# Side-chain changes in a minibinder against an Actinomycetes deaminase

The target is a CMP/dCMP-type deaminase domain-containing protein from Actinomycetes, possibly just one domain of it.

Target sequence: MTGVDLDALIDACRTALLASRHEHVQVAAAASTCSGGIYTGLQVRSVTCGHCSTCAEPVAIGAALGAGADDFDACVALRLGGTAEILSPCGACREVLRDHGFRRVIVAATDSGLITATPDELLPWS

Starting binder: SRERQRVARALERIRAVARAGDDERAFRMLREFLRTVEDPALRELVKDQGRSMKRRAAARRAQ

A model of the two together, with the target as the first chain:
């Protein structure tokens, strides 16, 4: 096993989601690095301008970059809204994840384990 | 919210017990705690913690 354990990454994401004091925040993301760092971010929502909102994944990446880390490995996003489910990144976030060299994105959990994909596998062309 | 914070603290304690290797106690703590959680979204998040713990416990047994 190399890098941060994927369930540890999910634990960190869950913790960040629960730490939010804003009722509008329903999505958090966590990003890990090959050197063992974990960085989290919360979505930033605009109720008056939907396209002005920012997904959680870039926020987590920004936190890592701000701390001087860029050896990215894995990313996960969790939604708190009826079910605590893993969210696949949206198209814009898939581009951001690819641009930053992410090796794996957690996209689902099944009875047998976690399902991951590379950003390239999530984008519509190859 | 106060319930989010209460859930966060409880899950931290439960995870610490699981990391110490006492999986049976950790799962018992989780089941008991879940009964106190009212918000449906938070209940699902607590259940999801349980699934993470099951995966990690299974991995330890496979060593």
């Amino acid at each position: 096993m190399t890098g941060v354990d994927l369930d540890a990454l999910i634990d960190a994401c869950r913790t960040a989601l629960l730490a939010s004091r804003h009722e509008h925040v329903q999505v958090a993301a966590a990003a890990s690095t090959c050197s063992g760092g974990i960085y989290t971010g919360l979505q930033v929502r605009s109720v008056t301008c939907g396209h002005c909102s920012t997904c959680a994944e870039p926020v987590a990446i920004g936190a890592a970059l701000g701390a001087g880390a860029d050896d990215f490995d894995a990313c996960v996003a969790l939604r708190l809204g009826g079910t605590a489910e893993i969210l696949s990144p949206c198209g814009a976030c898939r581009e951001v994840l690819r641009d930053h060299g992410f090796r794996r994105v957690i996209v689902a959990a099944t009875d047998s384990g976690l399902i991951t994909a590379t950003p390239d596998e999530l984008l519509p062309w190859s | 919210s106060r319930e989010r914070q209460r859930v966060a603290r409880a899950l931290e304690r439960i995870r610490a017990v699981a990391r110490a290797g006492d999986d049976e106690r950790a799962f018992r703590m989780l089941r008991e705690f879940l009964r106190t959680v009212e918000d449906p979204a938070l209940r699902e998040l607590v259940k999801d913690q349980g699934r993470s713990m099951k995966r990690r416990a299974a991995a330890r047994r496979a060593q």

All structures and outcomes here come from computational prediction, not from experiment.

## Helix 3 and the target's charged residues

The first mutant changes E to F at binder position 44 and D to E at position 48, and shows reduced predicted binding. E44 only grazes the target, whereas F44 lies against its T83, A84 and E85. But D48 has a salt bridge to the target's R14, and the longer E48 instead sits beside the target's E85, acid against acid. The binder's L42 also leaves the target's L80. These costs may outweigh the new packing and a new salt bridge from the binder's R51 to the target's D111.

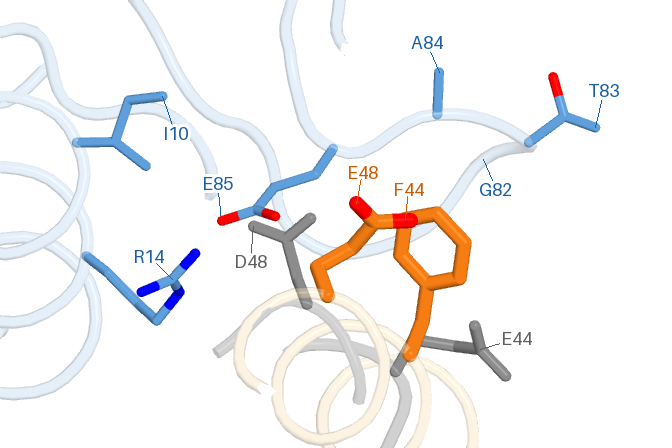
E to F at 44 and D to E at 48, with old side chains gray, new ones orange, and target residues, including R14, T83, A84 and E85, blue. Only one of the repeated predictions is pictured each time, with dashes for its possible hydrogen bonds; the text goes by what most predictions agree on, which may be fewer bonds.

Changing Q to Y at position 49 together with R to Y at position 56 is severely detrimental to predicted binding. In the parent, still the starting design, Q49 hydrogen-bonds to the target's D11 and R14, while R56 forms salt bridges with its D5 and D11. Bulky, uncharged rings probably suit this polar surface poorly, though the mutant gives no reliable pose to inspect.

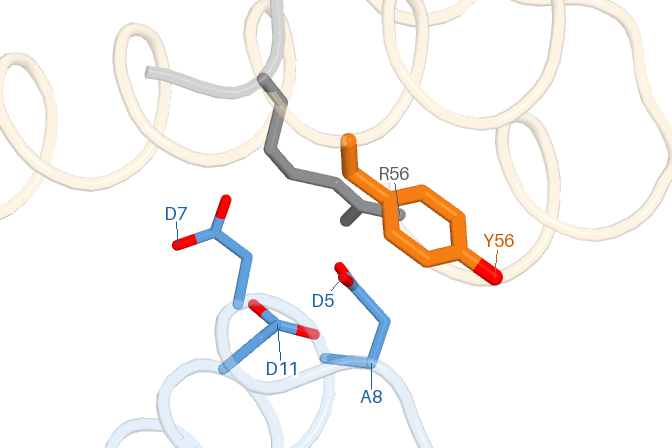
R to Y at 56, with the target's D5, D7, A8 and D11.

Swapping R to Q at position 56 alone is expected to leave a much weaker binder. Glutamine cannot make arginine's salt bridges, and the complex becomes uncertain, which suggests that this parent relies on them.

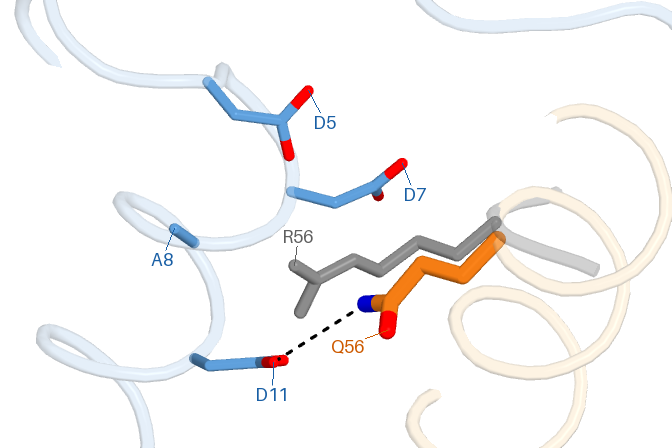
R to Q at 56, with the target's D5, D7, A8 and D11.

## The start of helix 1

With R to L at position 4, predicted binding heads sharply downward. The parent's R4 rests on the target's L18 and hydrogen-bonds to the backbone of its L17 and V25. Leucine offers packing but no side-chain hydrogen bonds, a likely reason that no convincing complex emerges.

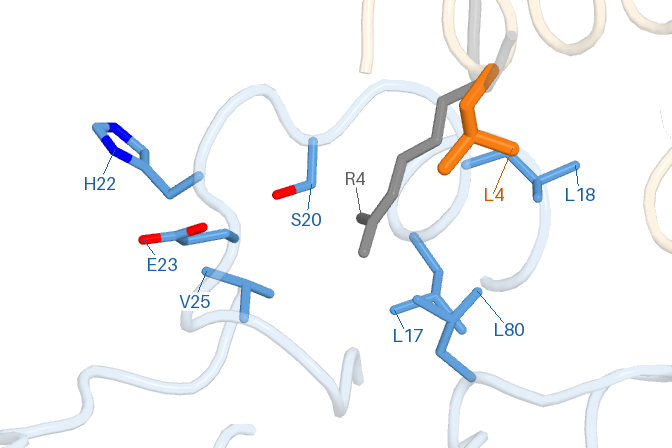
R to L at 4, with the target's L17, L18, V25 and nearby residues.

Carrying R to K at position 4 and Q to K at position 49, the binder is predicted to fall far short of the parent. Lysine keeps the charge at 4 but lacks arginine's broad hydrogen-bonding head, and at 49 it would bring a positive charge close to the target's R14. Either could explain the loss of a defined binding mode.

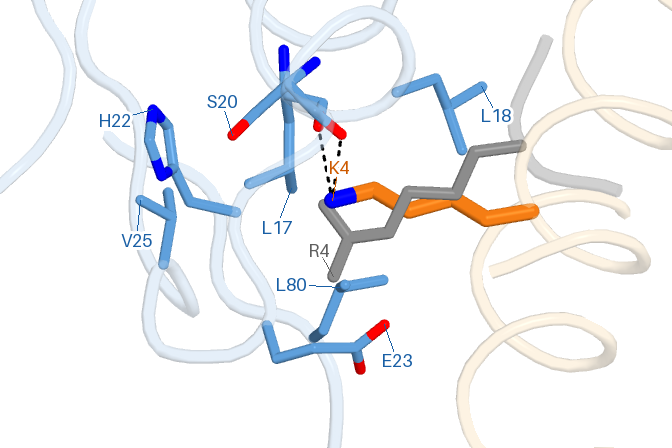
R to K at 4, with the target's L17, L18, V25 and nearby residues.

## Around the target's L18 and L80

The mutant with L to M at position 42 and L to F at position 45 shows greatly reduced predicted binding. Both parent leucines touch the target's L80, and L45 also nestles against its R14, L18 and A84. Phenylalanine may be too large for that space, but the placement is unreliable and methionine could share the blame.

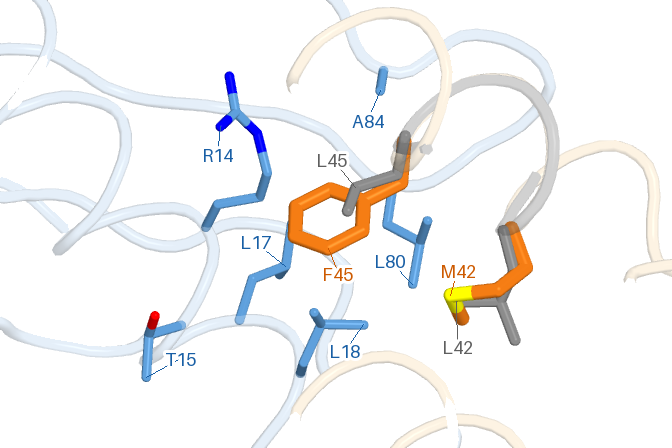
L to F at 45 and L to M at 42, laid onto the earlier design's pose, with target residues including R14, L18 and L80.

For predicted binding, A to R at position 8 with L to I at position 45 is beneficial. A8 touches only the target's L18, while R8 stretches across its T15, L18 and A19. I45 keeps the packing on the target's R14, L18 and L80, and trades A84 for E85. The binder's Q5 now meets the target's A19, although V7 slips off L18 and D48 loses its salt bridge to R14. Wider coverage of the target helix plausibly helps, but neither mutation is tested alone. This mutant becomes the parent.

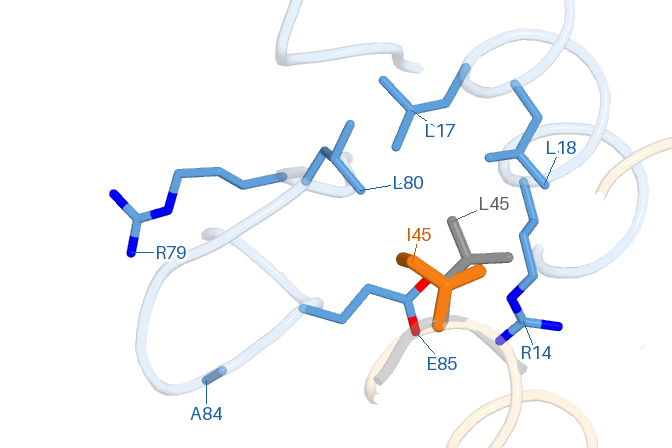
L to I at 45, with target residues including R14, L18, L80 and E85.

## Along the sides of helices 1 and 3

Swapping V to K at position 7 and R to Q at position 51 should, by prediction, weaken the binder greatly. V7 merely brushes the target's L18, and R51 its D111. Such marginal contacts do not explain why the model can no longer place the binder with confidence.

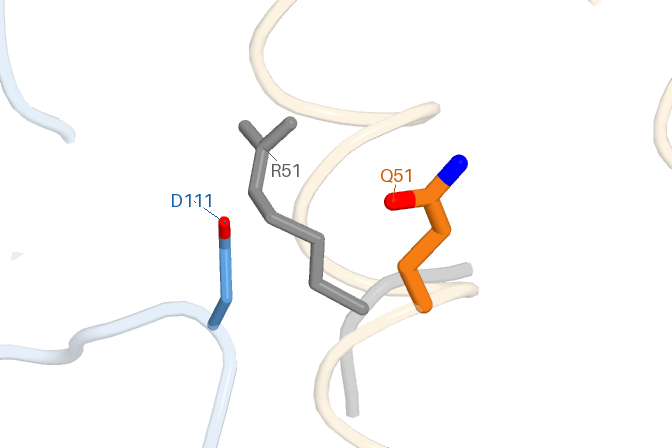
R to Q at 51, laid onto the earlier design's pose, with the target's D111.

For R to K at position 15 plus S to R at position 52, the computed direction is steeply downward. The parent's R15 packs against the target's D11 and hydrogen-bonds to its T15, while S52 hydrogen-bonds to its D7. Lysine may not reach as well, and arginine at 52 may crowd the target's R14, but there is no trustworthy pose to check.

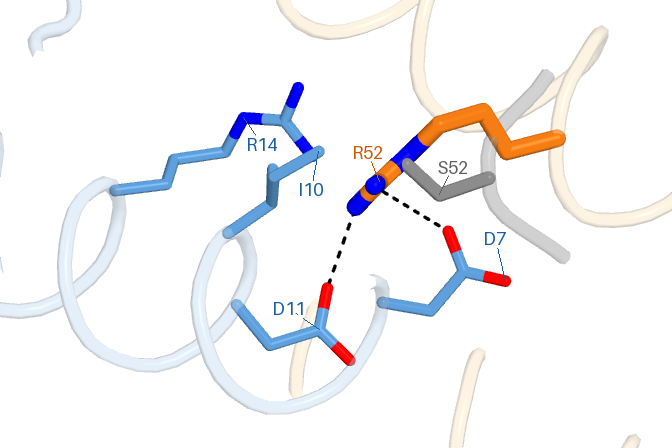
S to R at 52, with the target's D7, I10, D11 and R14.

With S to Q at position 1 and L to E at position 11, the binder is expected to trail the parent badly. Both original residues make only glancing contact. Q1 gains a hydrogen bond to the backbone of the target's R21, and E11 gains one to its T15 while packing against its R14. However, E11 also lies near the target's acidic D11, and the binder's Q49 loses its hydrogen bonds to D11 and R14. Repulsion and a disturbed polar network probably outweigh the gains.

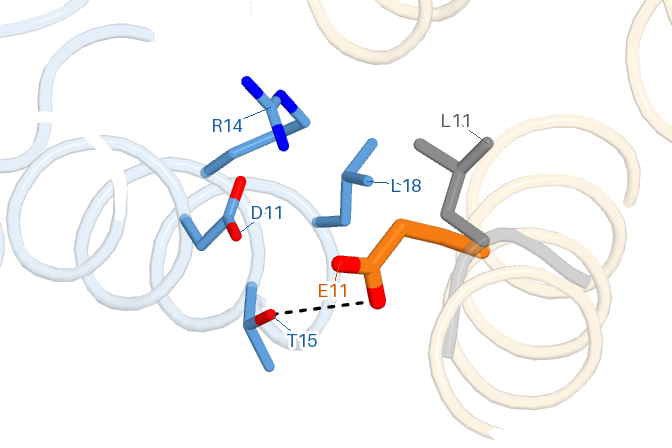
L to E at 11, with the target's D11, R14, T15 and L18.

## The end of helix 3 and the target's D7

The mutant combining E to R at position 12 with R to M at position 56 shows far poorer predicted binding and no settled pose. E12 hardly reaches the target's T15, but replacing it reverses a charge. Methionine gives up the salt bridges to the target's D5 and D11 and offers nothing polar in return. Their effects cannot be separated.

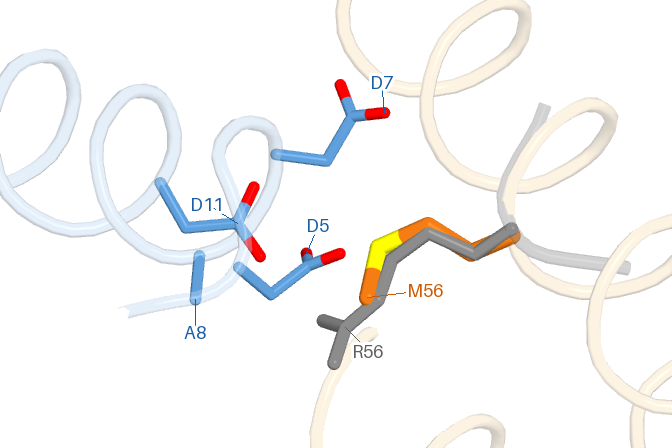
R to M at 56, laid onto the earlier design's pose, with the target's D5, D7, A8 and D11.

R to Q at position 56, now on the parent carrying R8 and I45, is beneficial for predicted binding. Q56 loses the salt bridges but still rests on the target's D7, and at the far end of the interface the binder's R4 gains a hydrogen bond to the backbone of the target's E23. The same mutation fares very poorly in the starting design, so R8 and I45 may hold the binder well enough to make the bridges dispensable. The local contacts do not explain the gain itself. Q56 is carried forward.

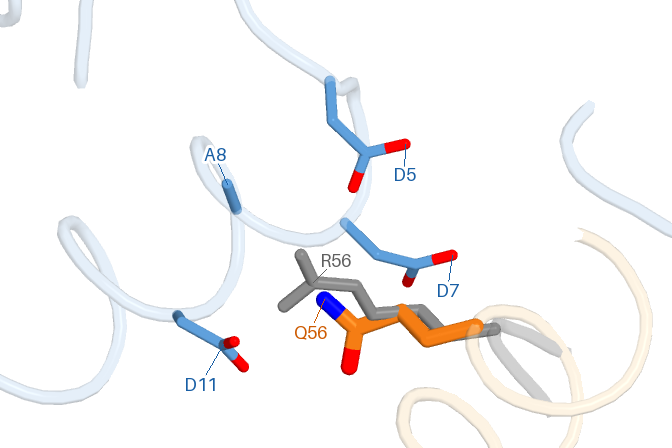
R to Q at 56, with the target's D5, D7, A8 and D11.

Swapping E to R at position 12 and R to K at position 55 leaves a much weaker binder in the prediction. The parent's R55 forms a salt bridge with the target's D7 and lies across its G113 and L114. Lysine may be unable to do both, though R12 could equally be what makes the complex uncertain.

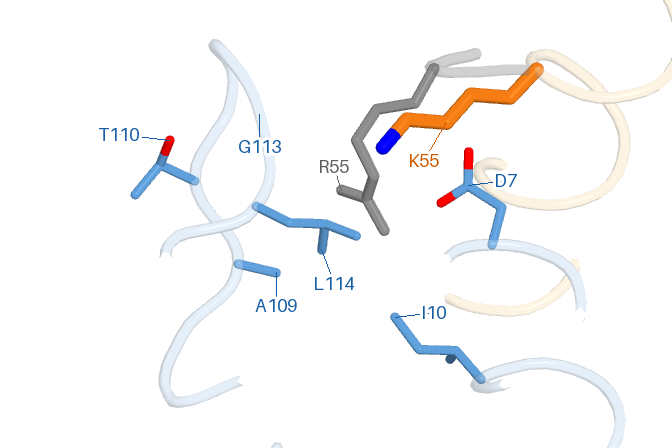
R to K at 55, with target residues including D7, G113 and L114.

Pairing E to R at position 12 with R to S at position 55 sends predicted binding far down, again without a dependable pose. Serine has neither the charge for the target's D7 nor the reach for its L114. Still, R12 accompanies both replacements, so the case for R55 remains circumstantial.

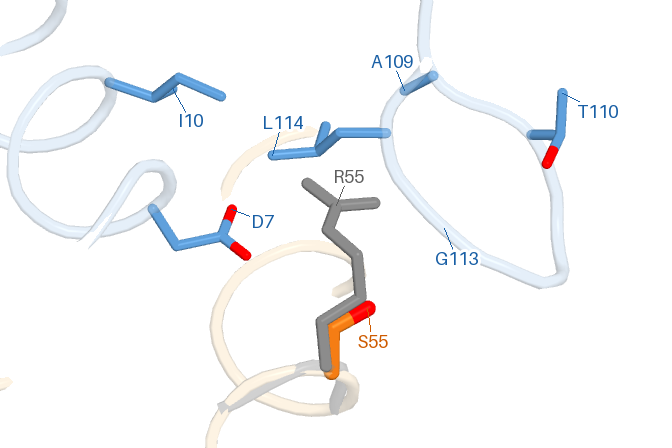
R to S at 55, laid onto the earlier design's pose, with target residues including D7, G113 and L114.

## The target's E23 loop and E85

With R to Y at position 4, the binder is predicted to do far worse than the parent, and its placement is unresolved. Here R4 hydrogen-bonds to the backbone of the target's L17, E23 and V25 and packs against its L18 and L80. Together with the leucine and lysine mutants, this suggests a need for arginine's combination of length, charge and multiple hydrogen-bond donors.

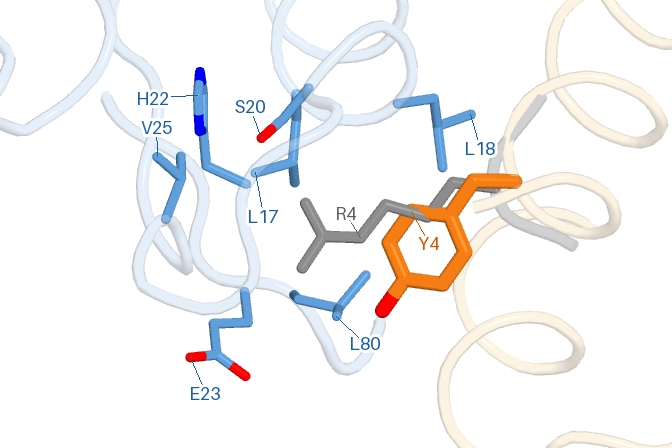
R to Y at 4, with target residues including L17, L18, E23, V25 and L80.

The mutant with R to K at position 19 and D to E at position 48 shows improved predicted binding. Neither residue at 19 makes steady contact, and E48 sits against the target's E85 just as D48 does, while the binder's R4 loses touch with the target's E23 and L80. These contacts do not account for the gain. Unlike in the first mutant, though, D48 here has no salt bridge to lose, which may make glutamate easier to accept. Both mutations are kept.

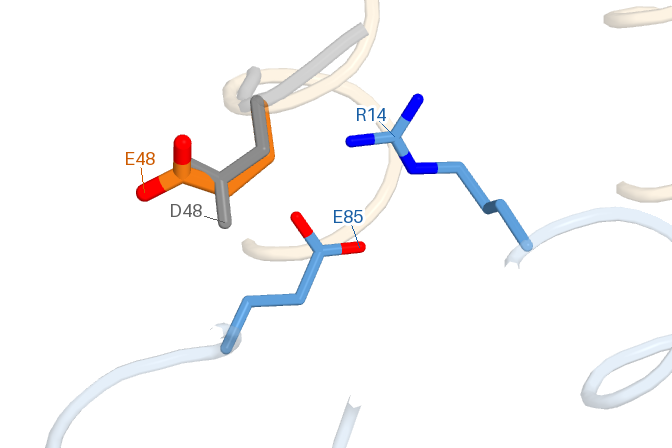
D to E at 48, with the target's R14 and E85.

## The overall interface

That mutant is the best design, carrying R8, K19, I45, E48 and Q56. It is predicted to bind far better than the start, with a confidently modelled interface.

Final binder: SRERQRVRRALERIRAVAKAGDDERAFRMLREFLRTVEDPALREIVKEQGRSMKRQAAARRAQ

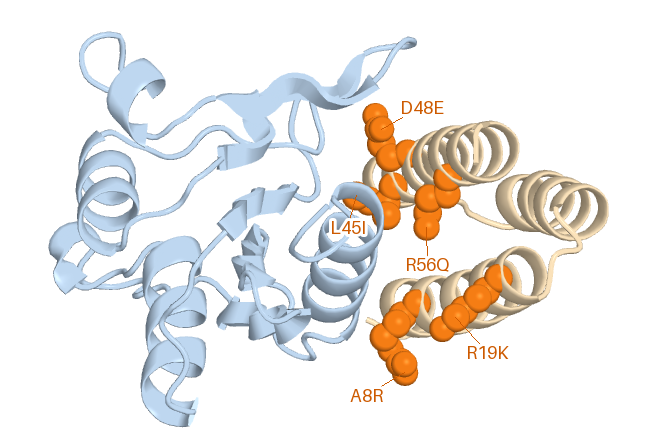
The final complex, with the target pale blue, the binder pale orange and the side chains that differ from the start as orange spheres.

The predictions favor arginine at binder position 4 to engage the target's backbone around V25. They also favor covering the target's L18, A19 and L80, with a long side chain such as arginine at 8, isoleucine at 45 and A41 alongside. The binder's S1 and Q5 add hydrogen bonds at this end.

At the polar end, the favored arrangement has neutral Q49 and small S52 hydrogen-bonding to the target's R14, R15 reaching its T15, and R55 pairing with its D7, although none of these is tested alone. Glutamine is preferred at 56 only with R8 and I45 in place.

The predictions argue against replacing R4 and, less certainly because the mutations come in pairs, against aromatic rings at 45 or 49, an acid at 11, and added positive charge at 7, 12, 49 or 52.